User: The target is the archaeal Co-chaperone DjlA N-terminal domain-containing protein.

Target sequence: MKFLFPNPVNQLSLEERKAHAELMVIIASIDGELVQEELAIIESMMGISMLHPEMRVDIRNMLTHPSNFDEVVSSLSGEGLKIALRDGALVAAVDGNYDKKELKILKSLAKLAGIDNKELSELFEWVEETWKQYKISDSILSIDQIS

Starting binder: SEEEERRIRRVIKAFKELKRKAEERVEKAPLKELKKLKKEIEKEFDELLEKAKKLVEDPERVERAYKKHLKDVNIFTSFRSMIKEVRQ

Predicted starting complex, target first:
């Protein structure tokens, strides 16, 4: 989420916060090409997670050399997996290019976190509604570049 | 000119209406038809873009409207695809 609202990721250990950021990179880069919107979200997530500068360099290097999914998720607690699922769903929404690989990753996270398909679909509806509300505010304020 | 501004506004309104109709179609479509429907919608946007560029002196504003509204439809379609797949 691009908001300034508190993000529970900061309640996780530093190791888990790094794994969370690594997972966002895996999700954003699964279809090969990163767009500037995805990069901006990853940078925002690293800042929200208060990662050390050296960890941020490691995460940026993953943009060309992704880590193994199973290895990354092994560092996350049950709560960490739920936080990663929510934030991963938001990352997947950014590029507007549905890919079955992204959904497969999100389904795998949901299974590991004990989240069933009903809950997962409710999360996706929430992400979609959040995206719609954000666009409404742009329209109200005439922020879009089309007059 | 005032006439050019009116033409551009009409074109932008047409893209907004095409987006609205596309989103309705995506909402109602079964999952198995979404891939084909996405291609049909992209073709309709491309056709509107080609017509619109012939009607205006400044194609950049038309091209920006095309990109913005098509991106919005693609994001919406991605959400509907994921939701429909999870629910089946």
């Amino acid at each position: 989420m691009k908001f300034l609202f508190p993000n529970p990721v900061n309640q996780l250990s530093l190791e888990e916060r790094k794994a969370h950021a690594e997972l966002m990179v895996i999700i954003a880069s699964i279809d090969g090409e990163l767009v500037q919107e995805e990069l901006a979200i990853i940078e925002s997530m690293m800042g929200i997670s208060m990662l050390h500068p050296e960890m941020r360099v490691d995460i940026r290097n993953m943009l060309t050399h992704p880590s193994n999914f199973d290895e990354v998720v092994s560092s996350l607690s049950g709560e960490g997996l739920k936080i990663a699922l929510r934030d991963g769903a938001l990352v997947a929404a950014v590029d507007g290019n549905y890919d079955k690989k992204e959904l497969k990753i999100l389904k795998s996270l949901a299974k590991l976190a004990g989240i069933d398909n009903k809950e997962l679909s409710e999360l996706f509806e929430w992400v979609e509604e959040t995206w719609k509300q954000y666009k409404i505010s742009d329209s109200i304020l005439s922020i879009d570049q089309i007059s | 000119s005032e006439e050019e501004e009116r033409r551009i506004r009409r074109v932008i309104k047409a893209f907004k209406e095409l987006k609205r109709k596309a989103e309705e179609r995506v909402e109602k479509a079964p999952l198995k038809e979404l891939k084909k429907l996405k291609k049909e919608i992209e073709k309709e946007f491309d056709e509107l873009l080609e017509k619109a560029k012939k009607l205006v002196e400044d194609p950049e504003r038309v091209e920006r409207a095309y990109k913005k509204h098509l991106k919005d439809v693609n994001i919406f379609t991605s959400f509907r695809s994921m939701i429909k797949e999870v629910r089946q």

All structures and binding outcomes here are computed, and none has been checked by experiment.

Would you be able to tell me whether the binder edit I75V damages the interface with the target?

Expert: No, it is predicted to benefit binding, and this mutant becomes the best design so far. On the binder's third helix, I75 lies against target G96 and W131. Valine keeps W131 and meets V94 instead of G96, while binder K38 gains hydrogen bonds to target G96 and N97. Some contacts go, but the shorter nonpolar side chain may seat the helix better.

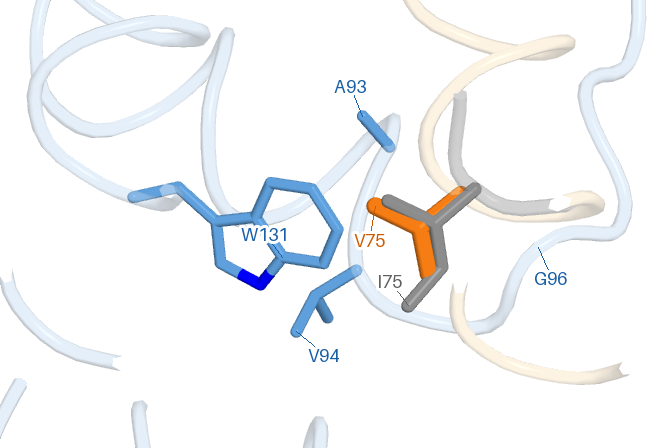
I75V near target A93, V94, G96 and W131, with the old side chain gray, the new one orange and target residues blue. Each close-up shows one of several predicted models, with close polar atoms joined by dashes; the text goes by what most predictions agree on, which may be fewer bonds.

User: Does adding R80Q weaken or strengthen the association?

Expert: It is predicted to strengthen it, so the edit is carried forward. The binder's salt bridge to target E128 becomes a hydrogen bond. A polar partner seems sufficient there, though the contacts don't explain why the neutral one does better.

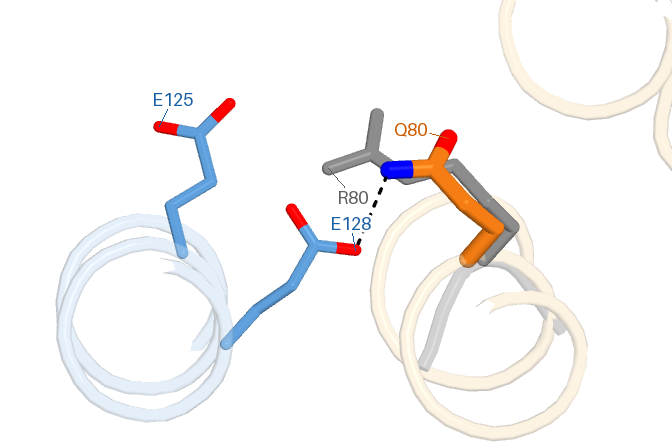
R80Q beside target E125 and E128.

User: Would N74L tighten or loosen the grip on the target?

Expert: Neither, likely, so N74 stays. Both side chains rest against target G96, a loop residue offering only backbone, so leucine may find little extra to bury.

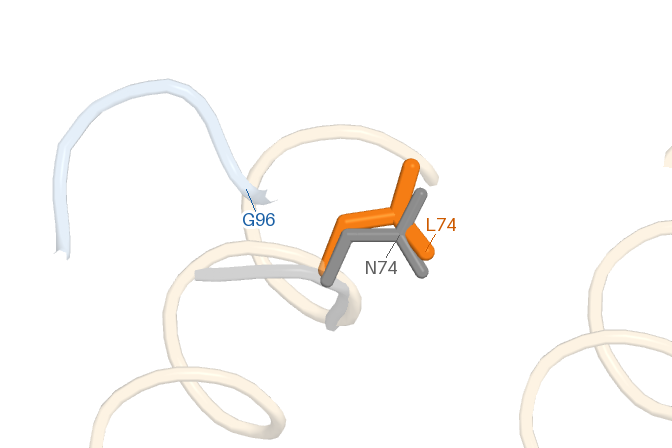
N74L beside target G96.

User: Does A65L damage the interface?

Expert: Yes, predicted binding suffers, and the edit is dropped. Binder A65 grazes target I146, and leucine only brushes Q145 and I146. Meanwhile binder V75 loses target V94, suggesting that the added bulk shifts the helix.

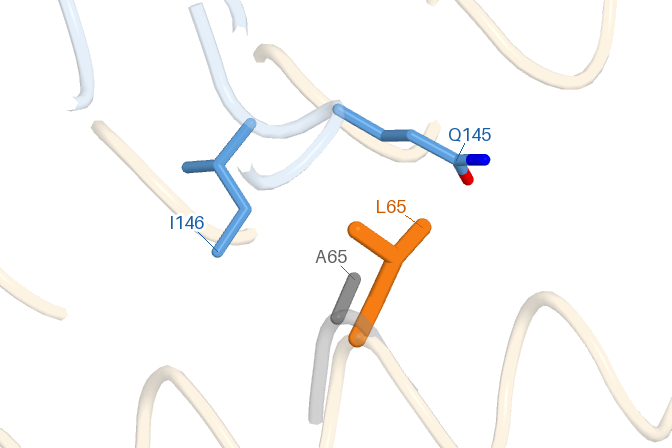
A65L near target Q145 and I146.

User: Do R64P and R87N together weaken or strengthen the association?

Expert: They weaken it in the prediction, and neither is kept. Proline makes fuller contact with target I146 than R64 does, but can disturb the binder's helix. N87 retains the hydrogen bond to target S121 and loses the salt bridge to E125. Either edit could be responsible.

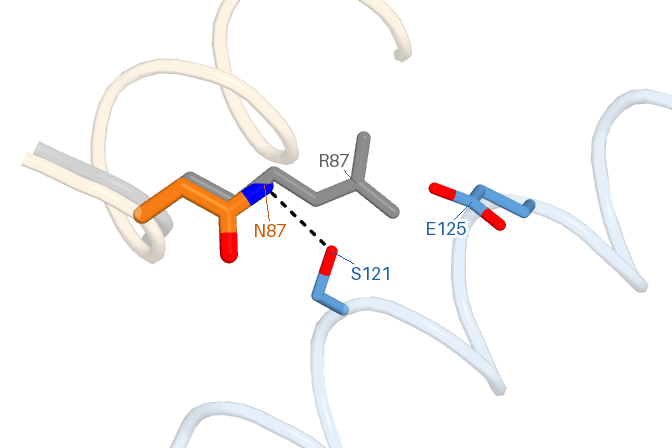
R87N beside target S121 and E125.

User: Would M82Y tighten or loosen the grip?

Expert: It is predicted to loosen it greatly and is discarded. Binder M82 nestles among target Y98, L103 and F124, whereas the mutant cannot be placed reliably on the target. A rigid ring may be too bulky for a site that accepts flexible methionine.

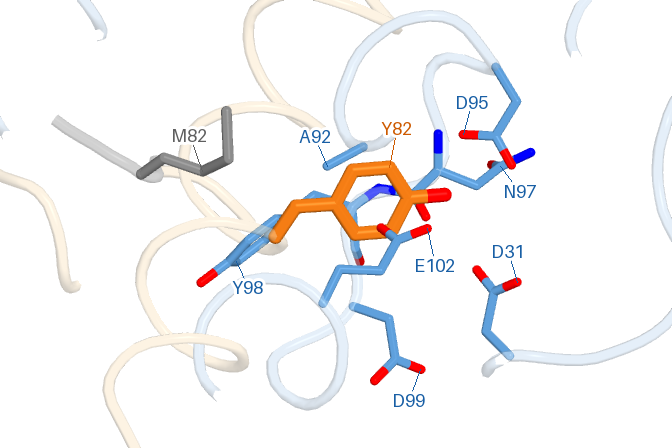
M82Y laid onto the earlier design's pose, near target D31, A92, D95, N97, Y98, D99 and E102.

User: Does pairing L31V with N74L damage the interface?

Expert: No, binding likely holds, and the best design so far is unchanged. Position 31, on the binder's second helix, has no lasting target contact either way, and L74 again rests on target G96. Binder E85 gains contact with target Y98, to no clear benefit.

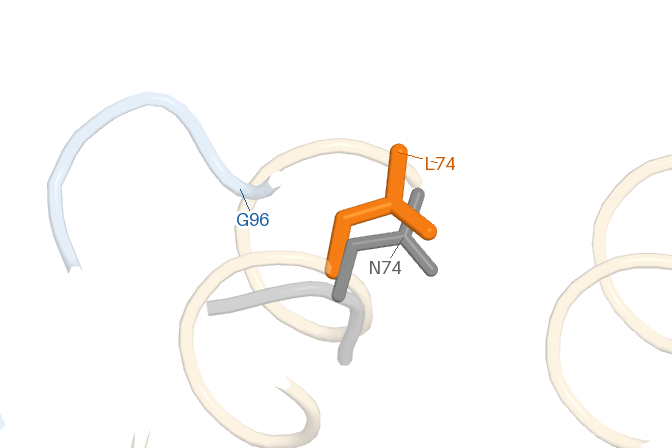
N74L in the double mutant, beside target G96.

User: Does combining M82L and V86Q weaken or strengthen the association?

Expert: It sharply weakens the predicted association, so both are dropped. Binder M82 and V86 share target L103 and F124, with V86 also reaching N117, L120 and S121. The mutant has no dependable modelled placement. Branched leucine may fit poorly, or polar glutamine may resist burial, but their effects can't be separated.

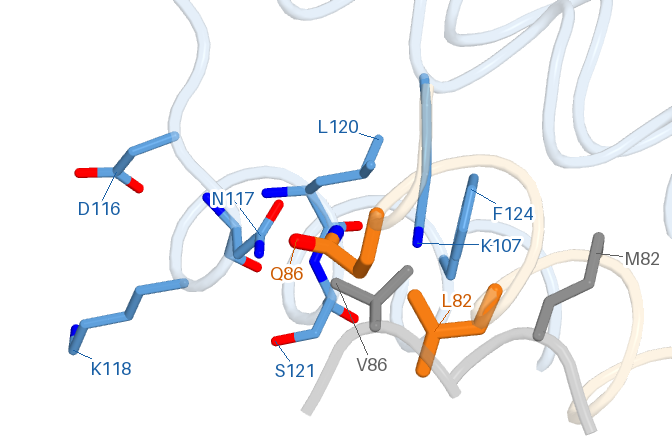
M82L and V86Q laid onto the earlier design's pose, near target K107, N117, L120, S121 and F124.

User: Would E27K with T77I tighten or loosen the grip?

Expert: Tighten it, by prediction, making this the best design so far. Neither position touches the target consistently, before or after, but E23 on the binder's first helix gains a salt bridge to target K132. The effect seems indirect, and neither edit can be credited alone.

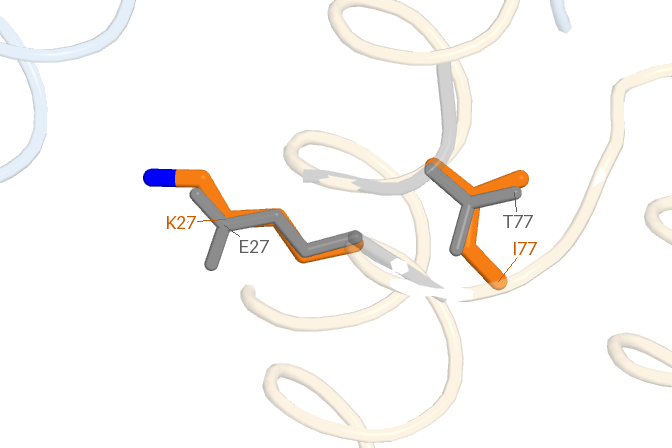
E27K and T77I, with no target residue close enough to draw.

User: Does N74D damage the interface?

Expert: Yes, predicted binding suffers badly, so N74 remains. Aspartate only skims target G96, and binder K38 loses its hydrogen bond to that residue's backbone. Binder V75 also slips from target V94 to G96. Since asparagine and leucine both work, negative charge beside this loop is the likely problem.

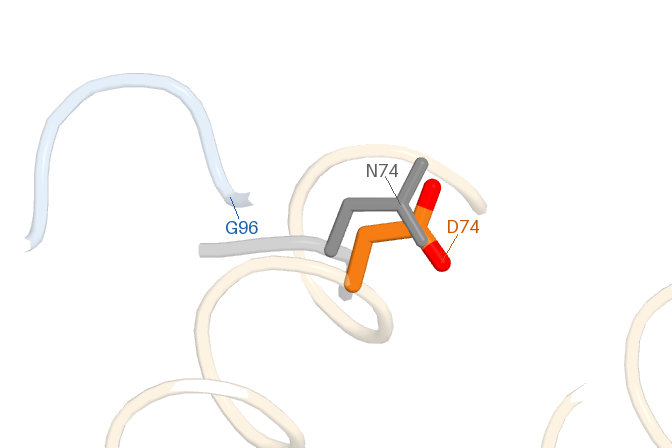
N74D beside target G96.

User: Does Q80F weaken or strengthen the association?

Expert: The predicted association is much weaker, and Q80 stays. Phenylalanine lies against target E128 but cannot hydrogen-bond to it, and binder K38, K71 and N74 lose contacts with the target's D95 and G96. The carboxylate apparently wants a donor, which arginine and glutamine both supply.

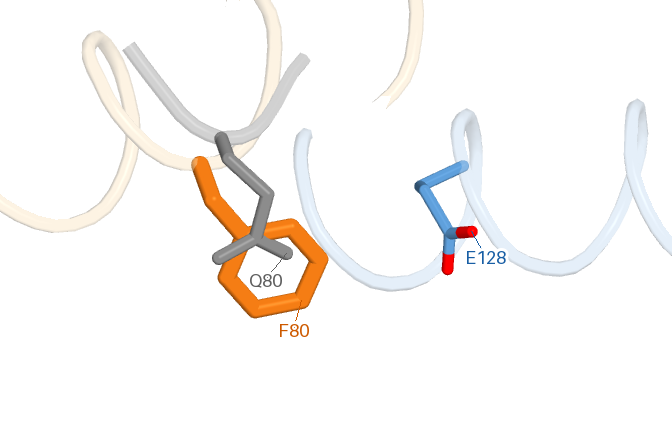
Q80F beside target E128.

User: Would R87L tighten or loosen the grip?

Expert: It is expected to loosen it considerably and is not kept. Binder R87 hydrogen-bonds to target S121 and forms a salt bridge with E125. Leucine merely touches S121. This single edit suggests that those polar links help anchor the end of the helix.

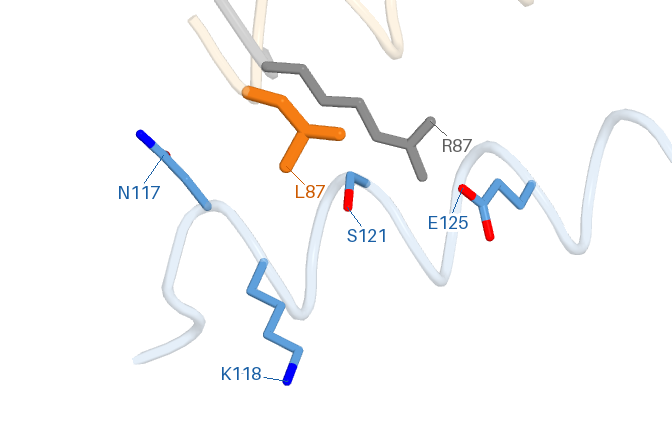
R87L near target N117, K118, S121 and E125.

User: Do I83V and R87V together damage the interface?

Expert: Yes, severely in the prediction, and both are dropped. Binder I83 normally covers target F124 and E125, but this mutant yields no trustworthy arrangement with the target. Losing arginine's polar links could be enough, so the cost of shortening I83 is unknown.

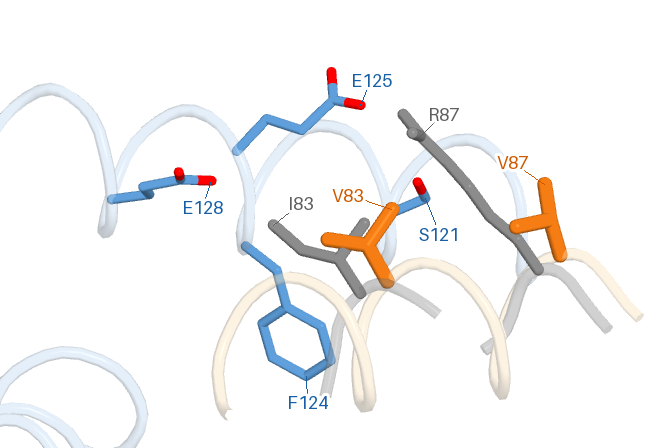
I83V and R87V near target S121, F124, E125 and E128.

User: Does K71M weaken or strengthen the association?

Expert: It does neither in the prediction, so K71 stays. Lysine forms a salt bridge with target E37 and leans on D95, while methionine only brushes V94, D95 and G96. That bridge appears dispensable.

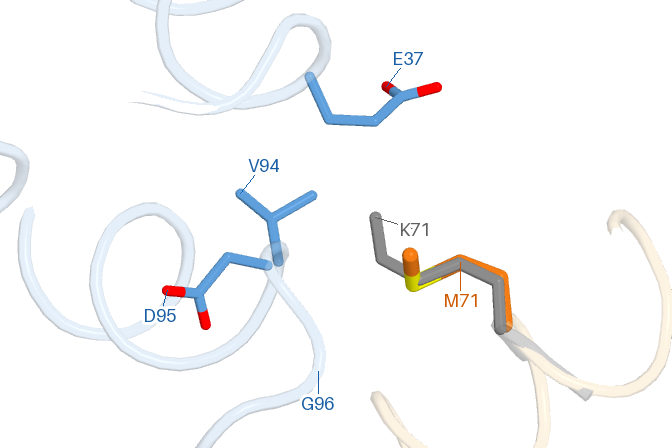
K71M near target E37, V94, D95 and G96.

User: Would V75T tighten or loosen the grip?

Expert: It is predicted to loosen it markedly, and valine is retained. Threonine keeps target W131 but trades V94 for G96, and binder K38 loses its backbone hydrogen bond. The side chains are similar in shape, so the likely cost is a hydroxyl in a nonpolar spot.

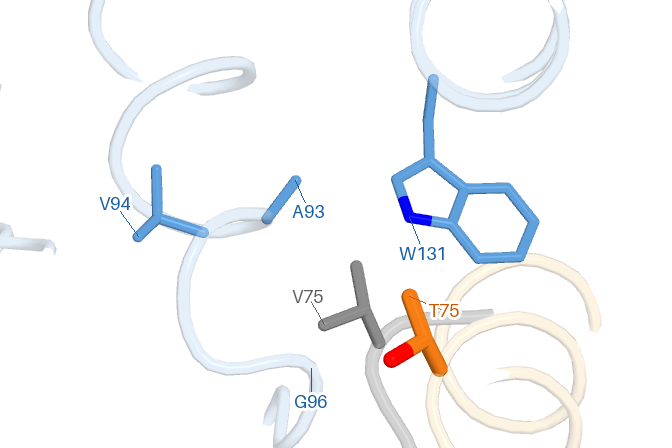
V75T near target A93, V94, G96 and W131.

User: Does V75N damage the interface?

Expert: Yes, predicted binding falls steeply, and the best design so far stands. Asparagine hydrogen-bonds to the backbone of target G96 but gives up V94 and W131. As with threonine, polarity seems a poor substitute for hydrophobic contact here.

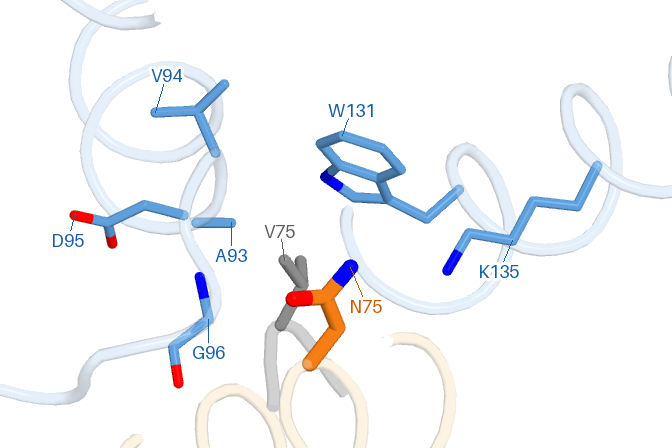
V75N near target A93, V94, D95, G96, W131 and K135.

User: Do I12E and F76L together weaken or strengthen the association?

Expert: Likely neither, and they are not adopted. Binder I12 grazes target Q145, while glutamate meets I146 but sits near the similarly charged D144. L76 keeps target E128 and loses K132. Binder E23 also loses its bridge to K132, so that link seems optional, though opposing effects could cancel.

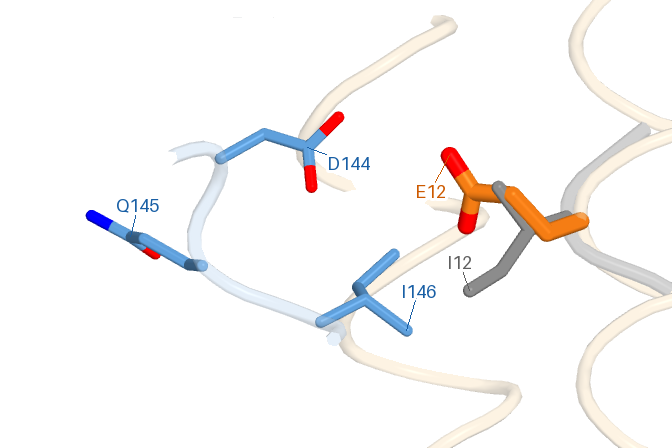
I12E near target D144, Q145 and I146.

User: Which design is best overall, and what does this target want?

Expert: The best carries I75V, R80Q, E27K and T77I, and its predicted binding is far better than the starting binder's.

Final binder: SEEEERRIRRVIKAFKELKRKAEERVKKAPLKELKKLKKEIEKEFDELLEKAKKLVEDPERVERAYKKHLKDVNVFISFQSMIKEVRQ

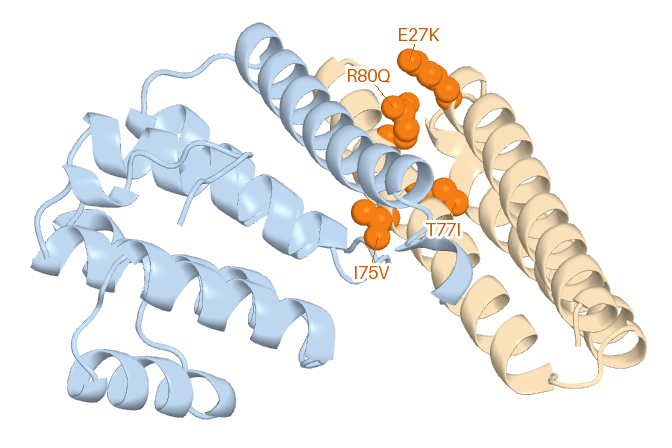
The final complex, with the target pale blue, the binder pale orange and side chains changed from the start as orange spheres.

The predictions favor an interface carried by the binder's third helix. Its nonpolar core places V75 against target V94 and W131, and M82, I83 and V86 around target F124, with M82 and V86 also reaching L103. Binder F79, never varied, contacts target L90, A93, V127, E128 and W131. Position 75 does best small and hydrophobic, and methionine remains the choice at 82.

Alongside that core, the predictions favor a hydrogen-bond donor at binder 80, preferably glutamine, facing target E128, and arginine at 87 for target S121 and E125. Binder 74 accepts neutral asparagine or leucine, and 71 tolerates losing its charge. K27 and I77 help as a pair, for reasons the contacts leave unclear.

The binder changes to avoid, by these predictions, are polar residues at 75, aspartate at 74, tyrosine at 82, leucine at 65, nonpolar replacements at 80 or 87, and the pairs M82L with V86Q and R64P with R87N.